Nanobody substitutions against a PqqD family chaperone

The target is a PqqD family peptide modification chaperone from Metabacillus, possibly a single domain of it. The site spans strand residues D20, T21 and S29 to L32, loop residues including N33 and E62, and helical residues D34 to E37 and V66 to Y77. Structures and binding effects here are computed estimates, not measurements.

Target sequence: MINKKPVLDYLINIKKAGKDTYLIRGRESWVLNDVAEEVCMLATGKNTVGEMSKLISTKFNEKENVVQDDIKDLLLYFERENIIKF

Starting nanobody, the first template: QVQLQESGGGLVQAGGSLTLSCAVSGLYSILNLMGWFRQAPGKEREFVAAINLKGGSTYYTDSVKGRFTISRDNAKNTVFLQMNSLKPEDTAVYYCAAAYVYVGGKYDDEDEYNYWGQGTQVTVSS

Predicted starting complex, target first:
């Protein structure tokens, strides 16, 4: 996974409403927090999972190995829901 | 890897109080929603309470409203369930659960939660 370059499905819209961020695709919606939103913003096809982990660890002041392990779970969820493709 | 550890269960007399804690190891900031579920012997696991970690919004099943309070301490990576006015029907194994993303409105659906603790027993004697 670490060398793959995820890309957000082009049908996904990212919407902010109050303090919450949503992914919207047709009638489907998901509630995100700040880390999950950043994963979506970096899923451009230009960043490897390793590169995403480094950028997120810096932005949120977290250890890179911890970020890498935990965003893999999120990325697998997003792939299962067709939110991203590797 | 996110892991959840419950504590604070035990035996208490009806009318008493307990506080359950759920400590998170791993990347706490990836988590969006945390909640408590419970399973009584011979019954299906049921939703008790949930809290959105960013905004602090709370949700409760009707049978615990006014008696139970869910709260969080994001500095300690911990969520709490304060249980007051306990009744024998509150007897169950209580599970902490967490989700990094959830479908809007499905805070009470156990299938939306990605991580689960091992459970802590709460026993309320009459």
């Amino acid at each position: 996974m670490i060398n793959k370059k995820p890309v957000l499905d082009y049908l996904i819209n990212i919407k902010k409403a109050g303090k919450d961020t949503y992914l919207i695709r047709g009638r489907e919606s998901w509630v995100l927090n700040d880390v999950a939103e950043e994963v979506c913003m970096l899923a451009t096809g230009k960043n490897t999972v390793g590169e995403m982990s480094k950028l997120i660890s810096t932005k949120f002041n977290e250890k890179e190995n911890v970020v890498q392990d935990d965003i893999k779970d999120l990325l697998l969820y997003f792939e299962r829901e067709n939110i991203i493709k590797f | 890897q996110v892991q959840l550890q419950e504590s604070g269960g035990g035996l208490v007399q009806a009318g008493g109080s307990l506080t359950l804690s759920c400590a998170v190891s791993g990347l706490y900031s990836i988590l969006n929603l945390m909640g408590w579920f419970r399973q009584a012997p011979g019954k299906e696991r049921e939703f008790v309470a949930a809290i959105n970690l960013k905004g602090g919004s709370t949700y409760y099943t009707d049978s615990v409203k006014g008696r139970f309070t869910i709260s969080r301490d994001n500095a300690k990576n911990t969520v709490f369930l304060q249980m007051n006015s306990l009744k024998p029907e509150d007897t169950a194994v209580y599970y902490c659960a967490a989700a990094y993303v959830y479908v809007g409105g499905k805070y009470d659906d156990e299938d939306e939660y990605n991580y689960w603790g091992q459970g802590t027993q709460v026993t309320v004697s009459s």

Numbering is sequential along each chain, not an antibody scheme. Each round alters the template, the best design so far.

Round 1. The variant with I30G in CDR1 and Y102Q in CDR3 is predicted to be a much weaker binder than the template. Binder I30 packs against target D70, I71 and L74, while binder Y102 lies on target V31 and pairs backbones with it. The variant cannot be placed reliably, so neither change can be singled out.

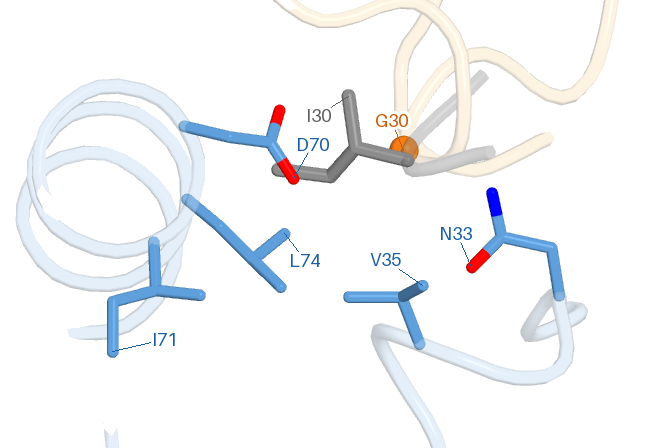
I30G beside target I71 and L74, with the old side chain gray, the new one orange and target residues blue. Dashes in these pictures mark polar contacts in a single prediction; the description keeps to bonds found in a majority of the models.

Round 2. Computationally, V101A in CDR3 compares very unfavorably with the template. The valine rests against target W30, L32, Y77 and F78, a hydrophobic patch. The alanine variant has no dependable modelled position, suggesting that this template relies on the valine's bulk.

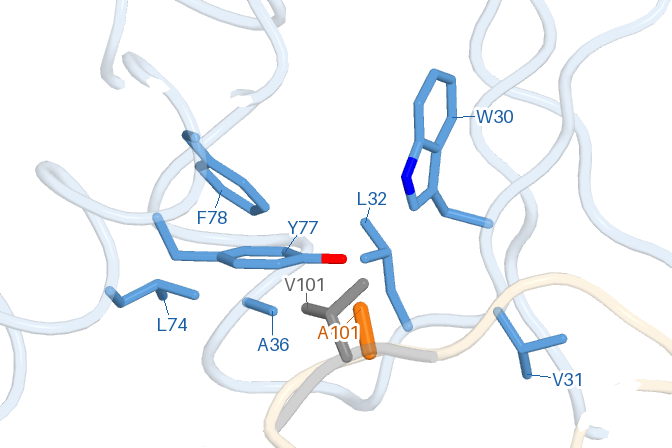
V101A with target W30, L32, Y77 and F78.

Round 3. N32L in CDR1 is classed as affinity-reducing in the prediction. The asparagine hydrogen-bonds to the backbone of target V31. Leucine packs along target V31 to N33 but cannot make that bond, which may explain the loss. Binder Y100 also loses its bond to target D73, and binder V101 leaves target F78.

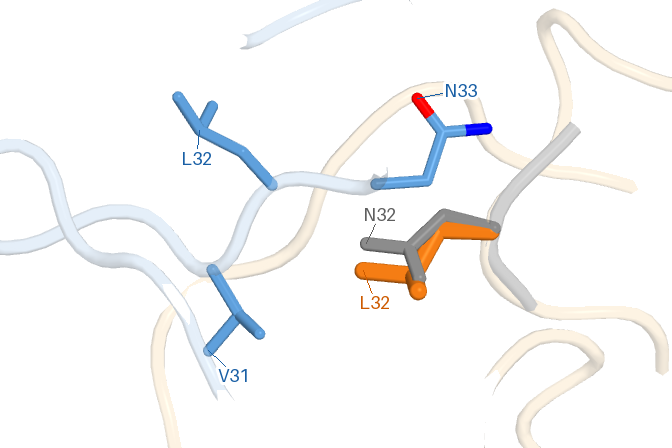
N32L with target V31, L32 and N33.

Round 4. G104R in CDR3 is a predicted gain for binding. Glycine only grazes target S29 and V31. Arginine lies against both, reaches target Y22 and forms a backbone hydrogen bond with target S29. No salt bridge appears, so the benefit probably comes from packing and strand pairing. This variant becomes the template.

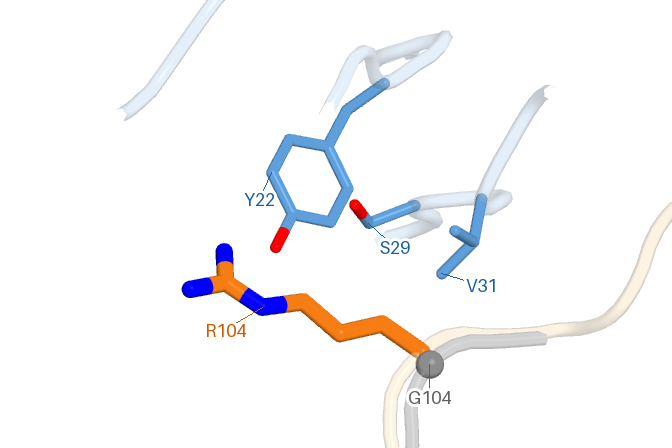
G104R with target Y22, S29 and V31.

Round 5. Modelling places V101A, now alongside R104, below the template. Valine touches target W30, L32, L74, Y77 and F78, whereas alanine keeps only Y77. Binder N32 picks up target L32, apparently too little to compensate.

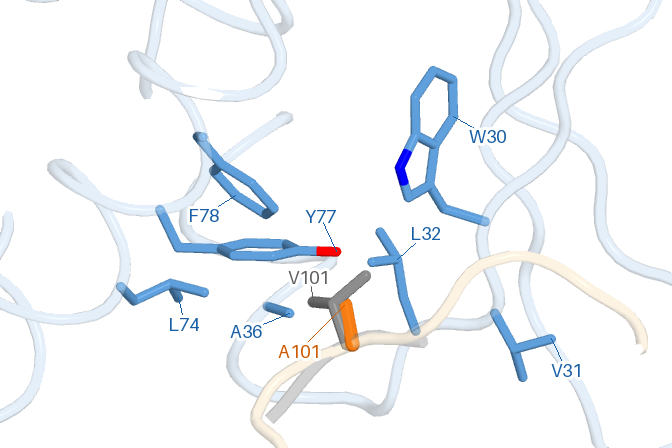
V101A with target W30, L32, L74, Y77 and F78.

Round 6. S29Y in CDR1 with N52W in CDR2 is expected to weaken binding greatly. The tyrosine keeps serine's backbone bond to target N33, adds bonds to target E62 and D70, and touches target V35. Tryptophan covers target D20 and V31, where asparagine only brushes V31. However, binder I30 and Y100 lose hydrogen bonds, and binder V101 leaves target L32. The added bulk may displace established contacts, though either substitution could be responsible.

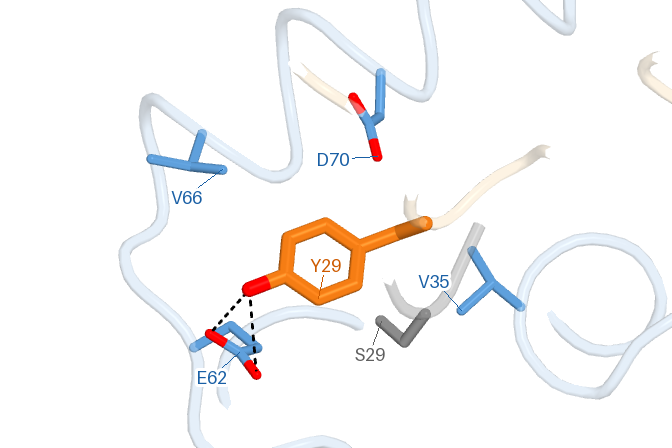
S29Y with target V35, E62, V66 and D70.

Round 7. The V101S variant is predicted to be a far weaker binder than the template. Serine trades valine's hydrophobic packing for a hydrogen bond to target Y77, and binder L27, Y100 and R104 also lose contacts. A hydroxyl seems poorly suited to this greasy patch.

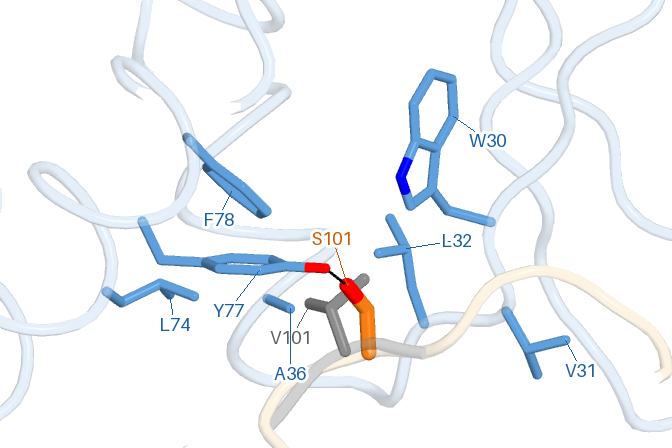
V101S with target W30, L32, Y77 and F78.

Round 8. Computationally, I30K with Y102A fares far worse than the template. The isoleucine's packing on target I71 and L74 and the tyrosine's on target V31 have no trustworthy counterparts, because the variant's position is uncertain. Putting charge against nonpolar residues could be costly, but so could truncating the tyrosine.

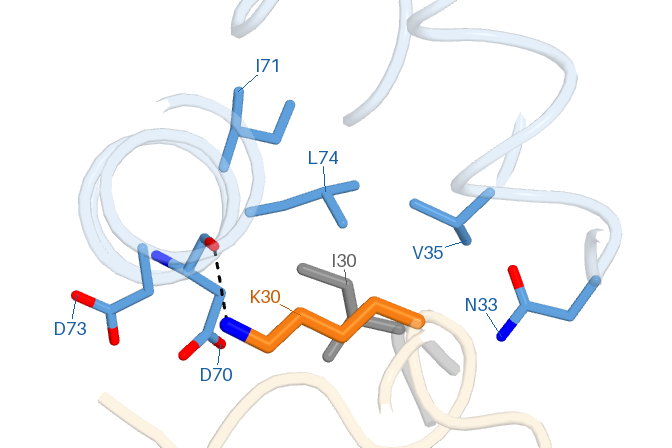
I30K with target D70, I71, D73 and L74.

Round 9. L27K in CDR1 with Y100V in CDR3 is classed as strongly affinity-reducing by prediction. Lysine gains a salt bridge to target E62 but gives up leucine's packing on target V66 and V67 and its backbone bond to target D70. Valine keeps target L74 while losing tyrosine's contacts with D73 and Y77. Both loosen the hold on this helix, and their shares cannot be separated.

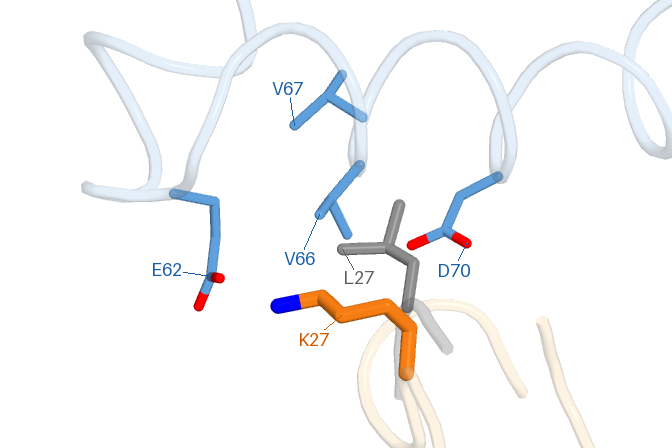
L27K with target E62, V66, V67 and D70.

Round 10. Y100R is a large predicted loss for binding. Tyrosine lies across target D73, L74 and Y77 and bonds to the D73 backbone. Arginine touches only D73, without a salt bridge, and binder Y115 loses its bond to that aspartate. Broad ring packing appears more useful here than opposite charge.

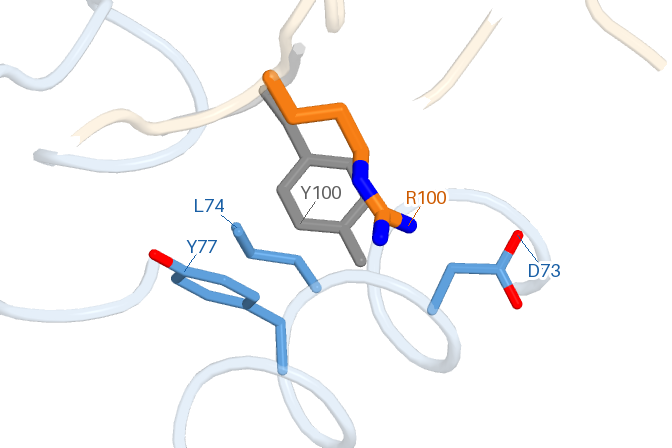
Y100R with target D73, L74 and Y77.

Round 11. Modelling places I30H below the template. Histidine retains the backbone bond to target N33 and the contact with D70, but loses target I71 and L74. A flat, polar ring probably fits these aliphatic residues less well than isoleucine.

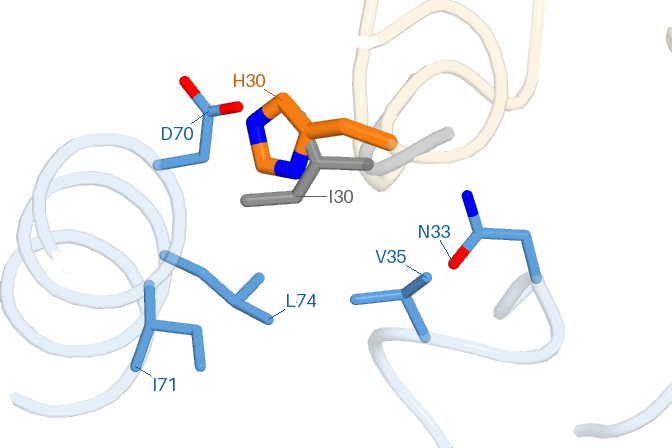
I30H with target N33, D70, I71 and L74.

Round 12. K54H with G55K in CDR2 is expected to weaken binding. Binder K54 forms a salt bridge with target D34, while histidine makes no lasting contact. At position 55, where glycine skims target K19, the new lysine bridges to target D20. The relocated charge apparently does not replace the original pairing, although neither substitution is tested alone.

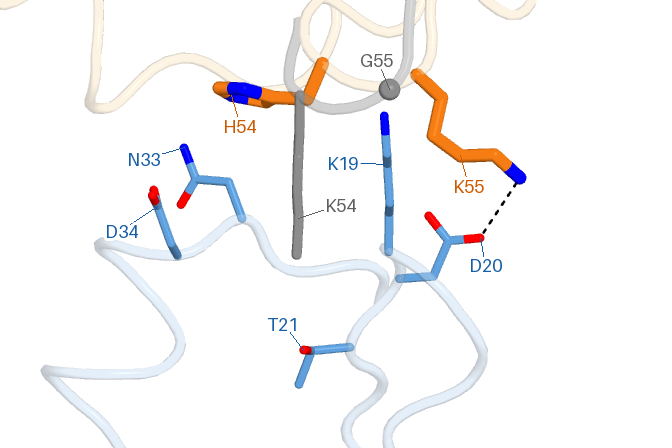
K54H and G55K with target K19, D20 and D34.

Round 13. The Y102H variant is predicted to be a much weaker binder than the template. Histidine packs and pairs backbones with target V31 just as tyrosine does. Binder N32 shifts its packing from target N33 to V31, and binder L27 leaves target V66. These small changes do not explain so large a drop.

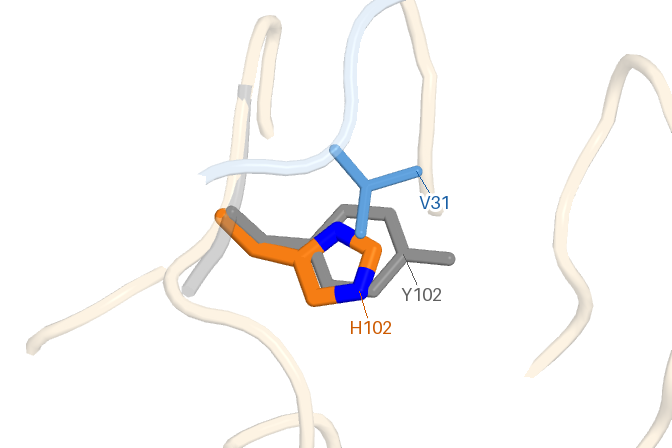
Y102H with target V31.

Round 14. Computationally, L31M with N32D in CDR1 compares unfavorably with the template. Methionine preserves leucine's backbone bond to target N33. Aspartate packs along target V31 to N33 but lacks asparagine's donor for the V31 backbone, and binder L27 leaves target V66. The missing bond echoes round 3, though methionine may contribute.

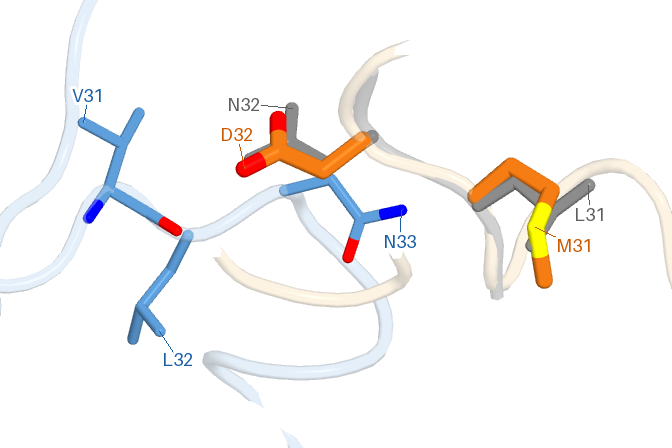
N32D and L31M with target V31, L32 and N33.

Round 15. Y102M is classed as strongly affinity-enhancing in the prediction. Methionine keeps tyrosine's packing and backbone pairing with target V31. Elsewhere, binder S29 and I30 release their bonds to target N33, and S29 pairs backbones with target V35. Binder N32 gains target L32, binder K54 gains target N33, and binder L27 leaves target V66. A flexible, nonpolar side chain may let the loops settle better than either ring does, but the local contacts do not show why. This variant becomes the template.

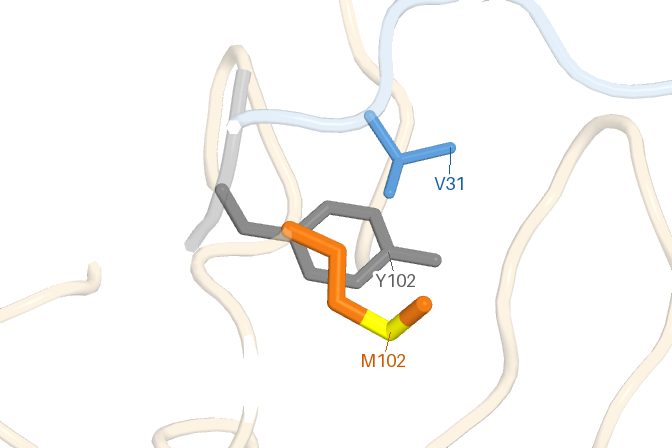
Y102M with target V31.

Round 16. S29G with V101A is a predicted gain for binding. Glycine extends serine's backbone pairing with target V35 to A36 as well. Alanine keeps target W30 but loses valine's contacts with L32 and Y77. Binder K54 gains packing on target D34, while binder I30 leaves target I71 and binder R104 loses its backbone bond to target S29. V101A alone hurts in earlier templates, so glycine may outweigh its cost, or the M102 background may tolerate it. Both substitutions are kept.

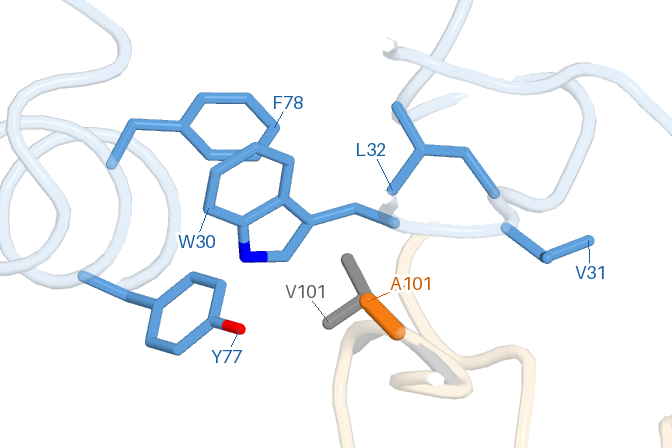
V101A with target W30, L32 and Y77.

The best design comes from round 16 and carries S29G, V101A, Y102M and G104R. It is predicted to bind far better than the start, with a confidently modelled interface.

Final sequence: QVQLQESGGGLVQAGGSLTLSCAVSGLYGILNLMGWFRQAPGKEREFVAAINLKGGSTYYTDSVKGRFTISRDNAKNTVFLQMNSLKPEDTAVYYCAAAYAMVRGKYDDEDEYNYWGQGTQVTVSS

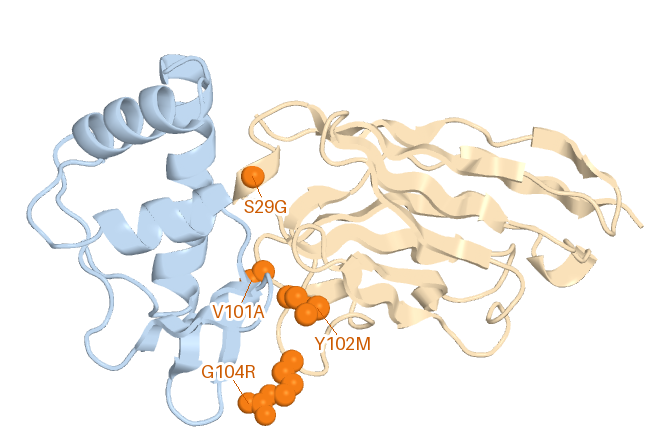
The final complex, with the target pale blue, the binder pale orange and side chains that differ from the start as orange spheres.

The predictions favor nonpolar packing on the target helix from V67 to Y77, supplied by leucine at binder position 27, isoleucine at 30 and tyrosine at 100. Along the target strand, they favor methionine at binder 102 against V31 and asparagine at binder 32 to bond with the V31 backbone. Lysine at binder 54 suits the acidic target D34 and, in the final model, E37. Arginine at binder 104 helps when introduced, though it is not among the final model's main contacts.

Binder 101 is best kept nonpolar. Valine is favored in the earlier templates, and alanine succeeds only alongside M102 and G29, whose backbone pairs with target V35 and A36. The predictions disfavor histidine at binder 30 or 102, serine at 101, arginine at 100 and the combined bulk of Y29 and W52. Variants that gain a salt bridge or hydrogen bond while surrendering established packing generally fare worse.